The binder covered a mixed surface on the transcription elongation factor GreAB from a Bacillota bacterium: a stretch of strands and loops bearing aromatic, aliphatic and acidic side chains, bordered by helical residues. The starting design, a minibinder of 71 residues, met this surface with its second and third helices and its C-terminal loop. All structures were computed, and every verdict on binding is a prediction drawn from a modeled interface, not a measurement.

Target sequence: MGRGPKNMGKYVLSEPIYENLLQQLVSIEEQKEQQINNFLCTSPRERDECIQILKKYLNCLDQILRTAERNNTAQDEMPFVTVDSYVQLYDYETATIDEFRVISPFNEQVEFNDISFLSPLGKELLMKKVDEEVIVKAPGGTFRYRIESIRM

Starting binder sequence: MISFEEKLEEALEELEEEGFSEKDRERFVFSARQEVKANGGDIKTDEEAEKVFERAIAKVYIIMPFPRVGR

A model of the two together, with the target as the first chain:
């Protein structure tokens, strides 16, 4: 039995983080239909996957924003992986840290360490918390990470 | 054996022939060089180079928004 939107308990959010999440929710809601319609995927399946991921993400954000308590805690520490957040990942196989920014697939400017939430790794990271482990399987290898930090 | 840098160029030519974008090929190079640094900065054998390339290409696949496996 799954819950509705991820109800992992009540969050306590700093004002900057609350405002960041609210701005994301509003911006994505205003733009999603145009962006999805203009998004040139190679297949309808990929477009449908994008729609489902966005729907789930936005529902989670909405629930969190409606129920969160707001106070001024650590300002740069995100409670979970969001779009546009920077994530440090401990790689269990090499014992090194990788850093990525999780982005929307609609970004026209993609920096070297940017990963889309449609990628296998980005899908596993979105909405995860510090200390959670993610496992991503690919042809030729399996990647095991632990989330070390999340920041705006 | 040929140098690691020559092997890297051969791998890049293969990726280009397989249709990987310039950006994904750049990510492959970046990942391969990270693997070399994690191993102490010295790749001495063909087997070591192949392992670096296998993991580097696997990382490209997990960060690509739509992996190149069949549609």
């Amino acid at each position: 039995m799954g819950r509705g939107p991820k109800n992992m308990g009540k969050y306590v959010l700093s004002e900057p983080i609350y405002e960041n999440l609210l701005q994301q929710l509003v911006s994505i809601e205003e733009q999603k239909e145009q962006q999805i319609n203009n998004f040139l995927c190679t297949s309808p399946r990929e477009r449908d996957e994008c729609i489902q991921i966005l729907k789930k993400y936005l529902n989670c954000l909405d629930q969190i924003l409606r129920t969160a308590e707001r106070n001024n805690t650590a300002q740069d520490e995100m409670p979970f992986v969001t779009v546009d957040s920077y994530v440090q990942l401990y790689d269990y196989e090499t014992a090194t840290i990788d850093e990525f920014r999780v982005i929307s697939p609609f970004n026209e400017q993609v920096e070297f360490n940017d990963i889309s939430f449609l990628s296998p790794l980005g899908k596993e990271l979105l909405m995860k918390k510090v200390d959670e482990e993610v496992i991503v399987k690919a042809p030729g290898g399996t990647f095991r990470y632990r989330i070390e930090s999340i920041r705006m | 054996m040929i140098s690691f840098e020559e092997k890297l160029e051969e791998a890049l030519e293969e990726l280009e022939e397989e249709g990987f974008s310039e950006k994904d090929r750049e990510r492959f190079v970046f990942s391969a060089r990270q693997e070399v640094k994690a191993n102490g900065g010295d790749i001495k054998t063909d087997e070591e180079a192949e392992k670096v390339f296998e993991r580097a290409i696997a990382k490209v696949y997990i960060i690509m928004p739509f992996p190149r496996v069949g549609r």

At the outset, helix 2 of the binder lay along target residues Val110 to Asp114. Helix 3 formed salt bridges to the target's Asp91 and Asp98 and set nonpolar side chains against Phe100, Ile115, Leu121, Val136 and Phe143. The binder's closing loop reached target residues including Phe39, Glu46 and Leu118. Each candidate was made from the best design so far and compared with it, and mutations always refer to the binder.

## Candidate 1: K23F+F66R

K23F+F66R was predicted to impair binding. In helix 2, Lys23 had hydrogen-bonded to the backbone of target Val110, whereas Phe23 rested against Val110, Glu111 and Phe112. Binder Ala58 also gained contact with target Gly140. In the loop, Phe66 had nestled among the target's Phe39, Glu46 and Leu118, but Arg66 only grazed Glu46. Losing that aromatic packing may have been the cost, although the pair did not separate the two effects. Neither mutation was kept.

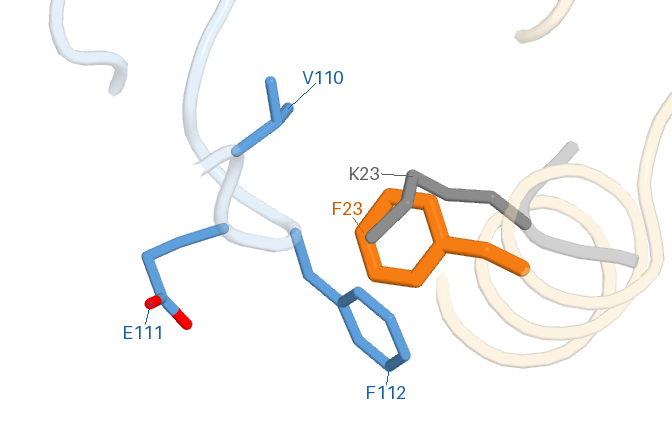
K23F beside target Val110, Glu111 and Phe112, with the old side chain in gray, the new one in orange and target residues in blue. Only one of the repeated predictions is pictured each time, with dashes for its possible hydrogen bonds; the text follows the consensus of the predictions, so the two can differ.

## Candidate 2: E26L+R27K

The helix 2 pair E26L+R27K was predicted to weaken binding. Leu26, like Glu26, only brushed target Phe112, and Lys27 preserved the hydrogen bond from Arg27 to the backbone of target Asp114. Elsewhere, binder Arg55 gained contact with Thr94 and binder Phe66 lost Leu118. These small changes did not clearly explain the result, and the pair was dropped.

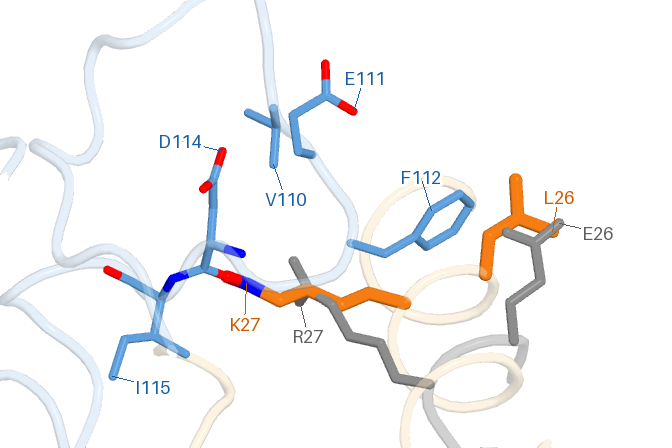
E26L and R27K near target Val110, Glu111, Phe112, Asp114 and Ile115.

## Candidate 3: E26W

On its own, E26W was predicted to impair binding. The large indole ring made no more than the glancing contact with target Phe112 that glutamate had made. It probably added exposed nonpolar surface with little packing in return, and Glu26 stayed.

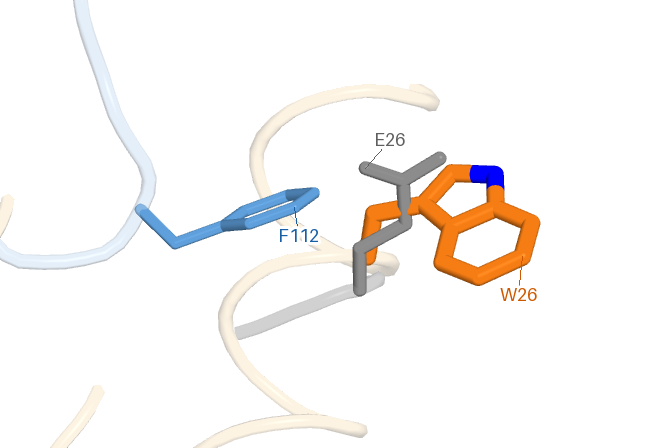
E26W next to target Phe112.

## Candidate 4: E26V

Predicted binding also fell with E26V. Val26 lost even the faint touch on target Phe112, and binder Glu35 came close to the like-charged target Asp98. Every nonpolar replacement at position 26 had now appeared in a poorer candidate, suggesting that this site on the edge of the interface suited a polar, helix-friendly residue. The starting design remained the best so far.

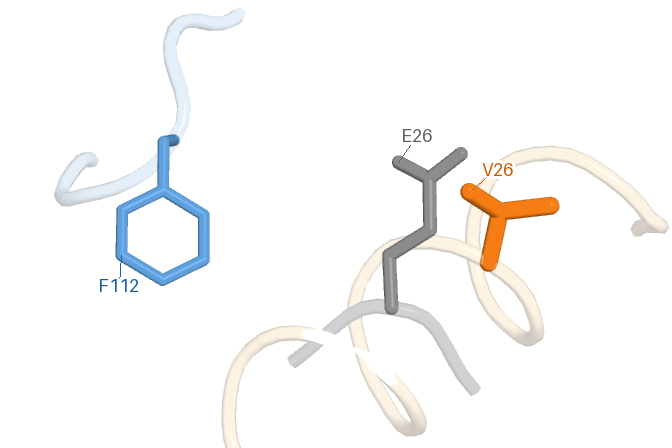
E26V and the neighboring target Phe112.

## Candidate 5: K23L

K23L was predicted to improve binding. Leu23 gave up the lysine's hydrogen bond to the backbone of target Val110 and instead lay against Val110, Glu111 and Phe112. Binder Ala58 picked up target Gly140, while binder Arg55 lost its salt bridge to Asp91. Covering the nonpolar parts of this target loop apparently outweighed the lost polar interactions. This became the best design so far.

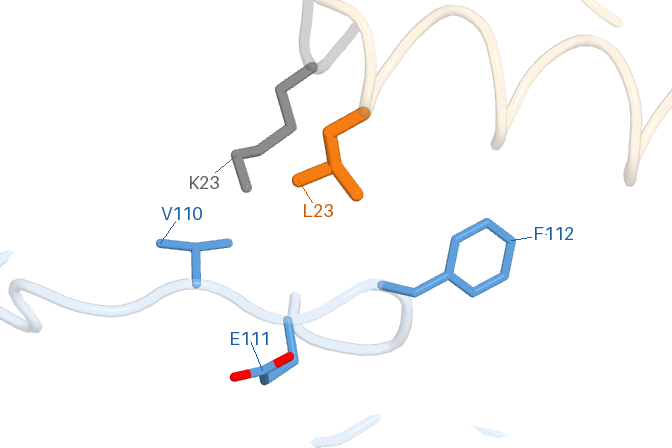
K23L alongside target Val110, Glu111 and Phe112.

## Candidate 6: R55E

R55E, in helix 3, was predicted to impair binding severely. Arg55 had leaned on target Glu93 and Phe143 and hydrogen-bonded to the backbone of Thr142. With glutamate there, the binder could no longer be placed reliably on the target. A shorter, negative side chain near the target's Asp91 and Glu93 would plausibly be repelled, so the result pointed to a charge mismatch. Arg55 was retained.

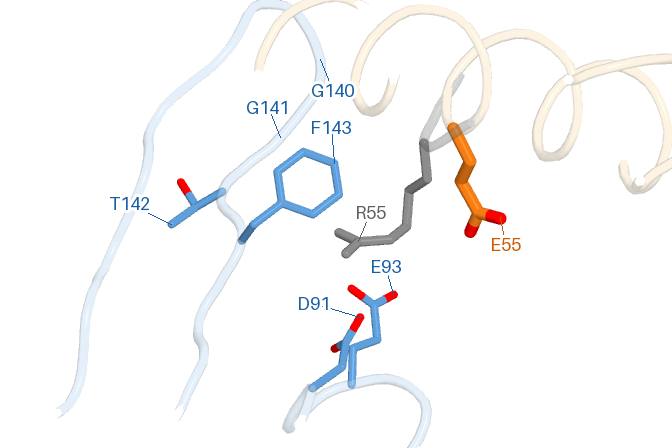
R55E with target Asp91, Glu93, Gly140, Gly141, Thr142 and Phe143.

## Candidate 7: K59R

K59R left predicted binding essentially unchanged. Lys59, in helix 3, had paired with target Asp98 and lain against Phe143. Arg59 kept Phe143, moved its salt bridge to Asp91 and added a hydrogen bond to Tyr145, while binder Gln34 lost its hydrogen bond to Asp98. Either long, positive side chain seemed to suit this acidic patch, and the mutation was not adopted.

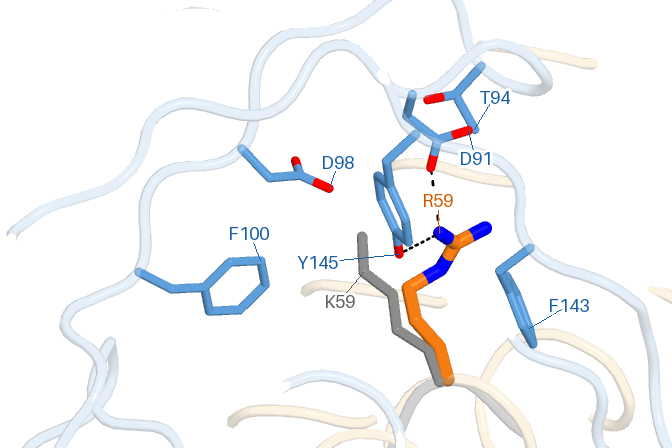
K59R among target Asp91, Thr94, Asp98, Phe100, Phe143 and Tyr145.

## Candidate 8: R27K+A58K

A large loss of binding was predicted for R27K+A58K, and the model gave no dependable placement of the binder. In the best design so far, Arg27 had lain against target Phe112 and hydrogen-bonded to the backbone of Glu111, Phe112 and Asp114, a network that lysine would struggle to reproduce. Ala58, in helix 3, had fitted against target Gly140 and Phe143, probably leaving little room for a long side chain. Either mutation could have been responsible, and both were discarded.

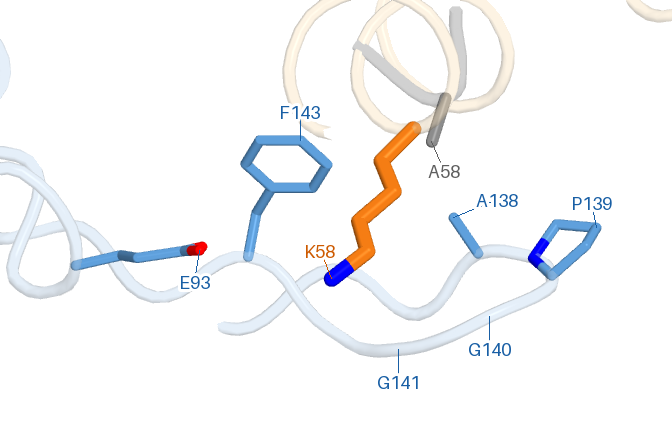
A58K facing target Glu93, Ala138, Pro139, Gly140, Gly141 and Phe143.

## Candidate 9: F30R

With F30R, in helix 2, predicted binding held about level. Arg30 lay against target Phe112 as Phe30 had, and added a hydrogen bond to Asn113. A long, positive side chain can rest along an aromatic face, which may be why the binder's ring was dispensable here. The mutation was not carried forward.

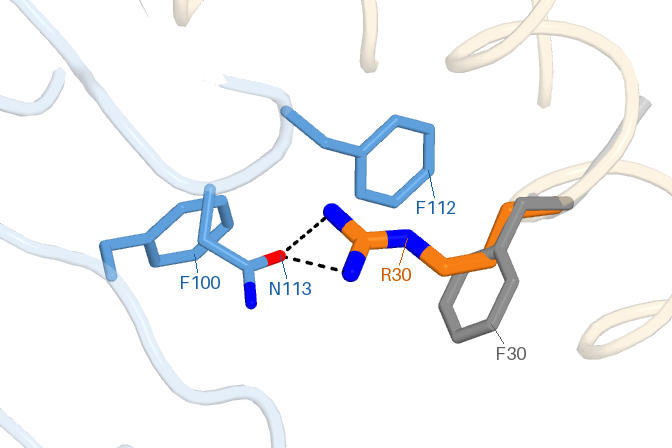
F30R near target Phe100, Phe112 and Asn113.

## Candidate 10: L23F

L23F was predicted to impair binding sharply. Phe23 still met target Val110 and Phe112 but no longer Glu111. Binder Gln34 lost its hydrogen bond to Asp98, while binder Arg55 regained its salt bridge to Asp91. The contacts did not account for so large a drop, though a rigid ring may fit this loop less well than leucine. Leu23 stayed, and the result suggested that Phe23 might also have contributed to the decline in candidate 1.

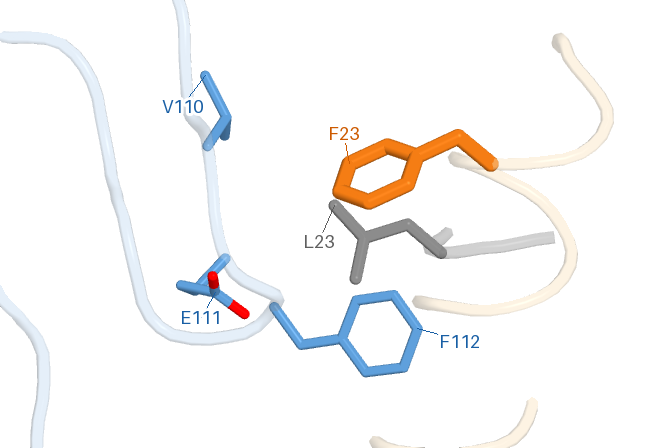
L23F against target Val110, Glu111 and Phe112.

## Candidate 11: Q34T+I63S

For Q34T+I63S, the prediction was weaker binding. In helix 2, Gln34 had hydrogen-bonded to target Asp98, but the shorter Thr34 only skimmed Thr96 and Asp98. In helix 3, Ile63 had sat against target Phe100 and Ile115, which the small, polar Ser63 scarcely reached. Binder Ile62 gained Ala138, but Arg27, Ala38 and Ala58 lost their respective contacts with target Glu111, Thr94 and Gly140. Both new side chains were probably too short, though their shares of the loss were unresolved. The pair was set aside.

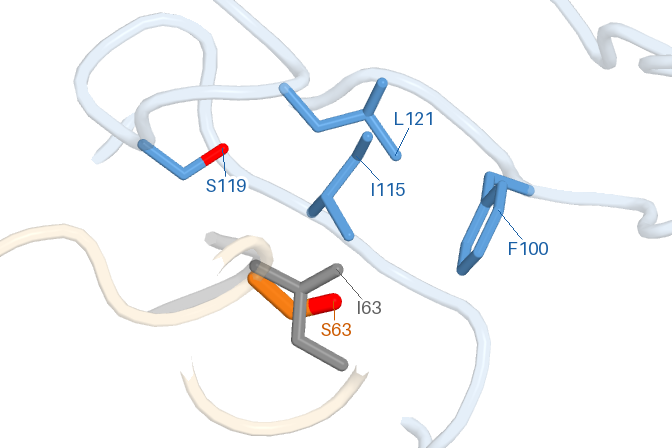
I63S with target Phe100, Ile115, Ser119 and Leu121.

## Candidate 12: R27W+K59E

R27W+K59E was predicted to impair binding greatly. Trp27 held no consistent contact with the target, forfeiting the arginine's backbone hydrogen bonds. Glu59 still touched target Phe143, but brought a negative charge where lysine had paired with Asp98. The binder shifted, with Leu23 and Phe30 leaving target Phe112 and Gln34 losing Asp98. New contacts from binder Arg55 to Asp91 and from Tyr61 to Pro139 evidently did not compensate. With two likely anchors changed together, neither could be singled out, and the K23L design remained the best so far.

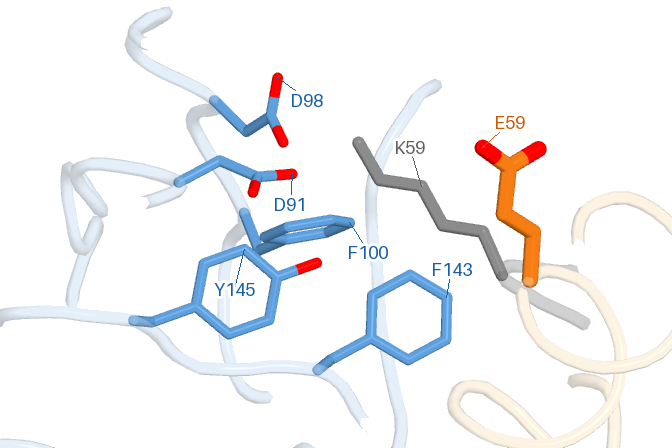
K59E amid target Asp91, Asp98, Phe100, Phe143 and Tyr145.

## Candidate 13: E35L+K37E

Binding was predicted to improve with E35L+K37E, both in helix 2. Glu35 had only brushed target Thr94, whereas Leu35 settled against Glu93, and binder Arg55 gained a salt bridge to that same glutamate. Position 37 made no lasting target contact as either lysine or glutamate. Removing a negative charge beside an acidic patch while adding packing was a plausible explanation, but an indirect effect of K37E could not be excluded. Both mutations joined K23L in the best design so far.

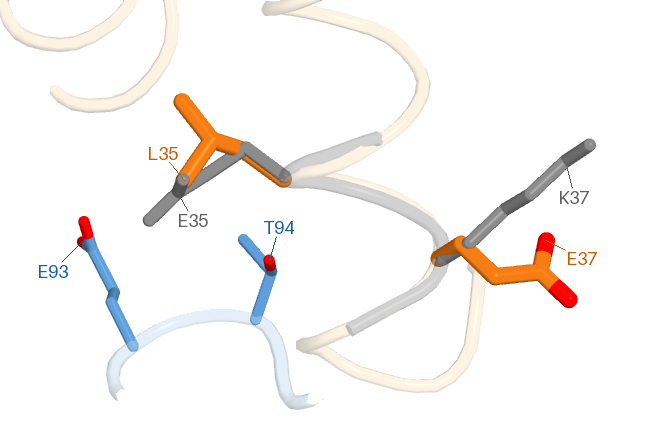
E35L and K37E, shown with target Glu93 and Thr94.

## Candidate 14: K59L+F66V

K59L+F66V was predicted to reduce binding. Leu59 kept the contact with target Phe143 but could not form the salt bridges that Lys59 had by then made to Asp91 and Asp98. Val66 only grazed target Glu46, abandoning the phenylalanine's contacts with Phe39 and Leu118. Binder Leu35 also lost Glu93. Lost charge pairing and lost loop packing may both have mattered, and neither mutation was kept.

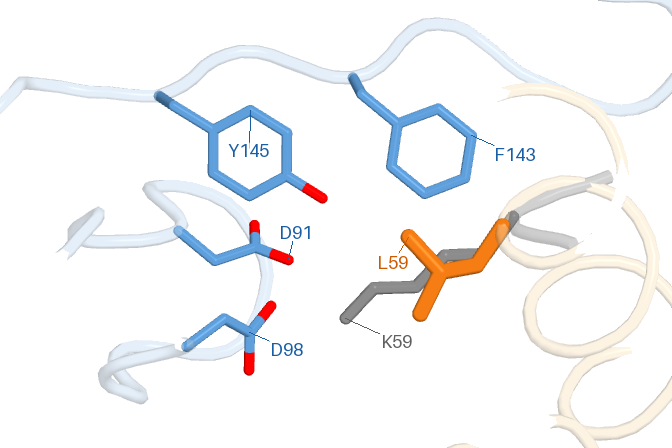
K59L near target Asp91, Asp98, Phe143 and Tyr145.

## Candidate 15: L23I+P65K

L23I+P65K made little difference to predicted binding. Ile23 retained target Val110 but not Glu111 or Phe112. In the binder's loop, Pro65 had lightly touched target Ser116, Leu118 and Ser119, whereas Lys65 reached Pro105, lying against it and hydrogen-bonding to its backbone. A gain at one site may have offset a loss at the other, or both may have been neutral. The pair was not adopted.

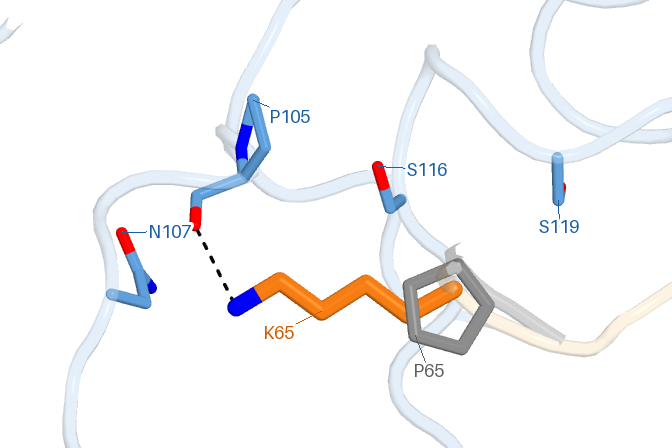
P65K with target Pro105, Asn107, Ser116 and Ser119.

## Candidate 16: N39R+V69L

Predicted binding stayed about the same with N39R+V69L. In helix 2, Asn39 had no persistent target contact, and Arg39 only just reached Glu93. In the loop, Leu69 lost the contact that Val69 had made with target Pro139. Both positions appeared peripheral, and the best design so far was unchanged.

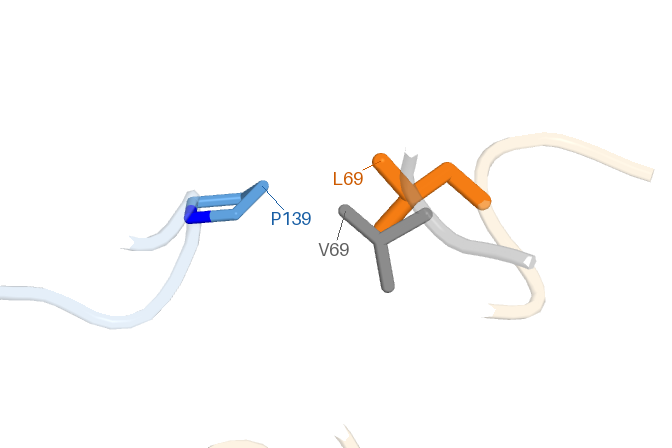
V69L beside target Pro139.

## Candidate 17: F30K+I63L

F30K+I63L was predicted to improve binding. Lys30 lay against target Phe112, as phenylalanine and arginine had. Leu63 kept the isoleucine's contacts with target Phe100 and Ile115 and extended to Leu121. Binder Gln34 gained Thr94, while Leu23 lost Val110 and Glu111 and Arg27 lost its hydrogen bond to the Glu111 backbone. Leucine's different branching may have filled the hydrophobic patch better, but neither mutation was tested alone. Both were kept.

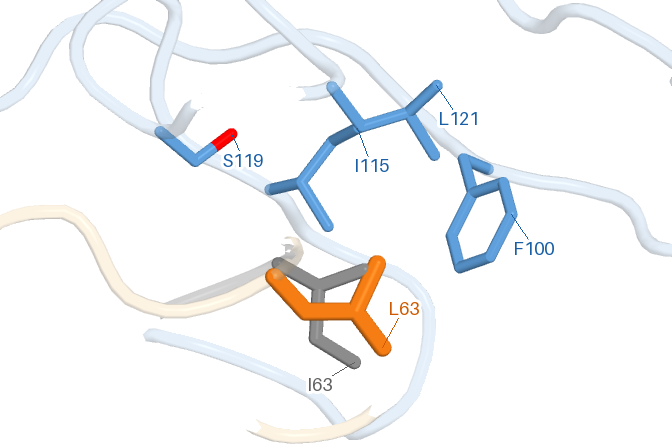
I63L among target Phe100, Ile115, Ser119 and Leu121.

## The final design

Candidate 17 was the best design overall, carrying K23L+F30K+E35L+K37E+I63L. It was predicted to bind far better than the starting design, and its interface was modeled with confidence.

Final binder sequence: MISFEEKLEEALEELEEEGFSELDRERFVKSARQLVEANGGDIKTDEEAEKVFERAIAKVYILMPFPRVGR

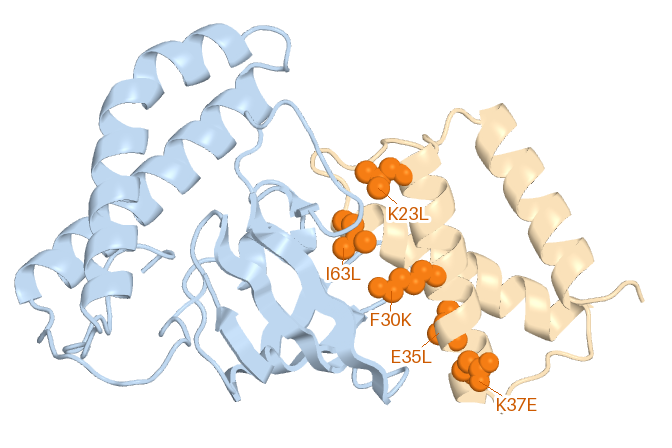
The whole final complex, with the target in pale blue, the binder in pale orange and the side chains that differ from the start as orange spheres.

## What the predictions favored

Against the target's acidic patch of Asp91, Glu93 and Asp98, the predictions favored long, positive side chains: arginine at binder position 55 and lysine or arginine at 59, both also resting against Phe143. Nearby, binder Gln34 supplied hydrogen bonds to Thr96 and Asp98, and Leu35 covered Glu93 and Thr94.

The target's hydrophobic surface was served by binder Leu63 against Phe100, Ile115 and Leu121, and by the small Ala58 against Gly140 and Phe143. Binder Ile62, which was never varied, met Pro120, Val136 and Phe143 and formed a backbone hydrogen bond with Leu121. Phe66 tied the binder's loop to target Thr42, Glu46 and Leu118.

Around target Phe112, the favored binder residues were a medium-sized aliphatic side chain such as leucine at 23, glutamate at 26 and arginine at 27, which hydrogen-bonded to the target backbone. Position 30 accepted phenylalanine, arginine or lysine.

The clearest changes to avoid, each predicted to impair binding on its own, were glutamate at 55, phenylalanine in place of Leu23, and tryptophan or valine at 26. The predictions also weighed against replacing Arg27 or Phe66, enlarging Ala58, removing the positive charge at 59 and shortening the side chains at 34 and 63, although that evidence came only from paired mutations.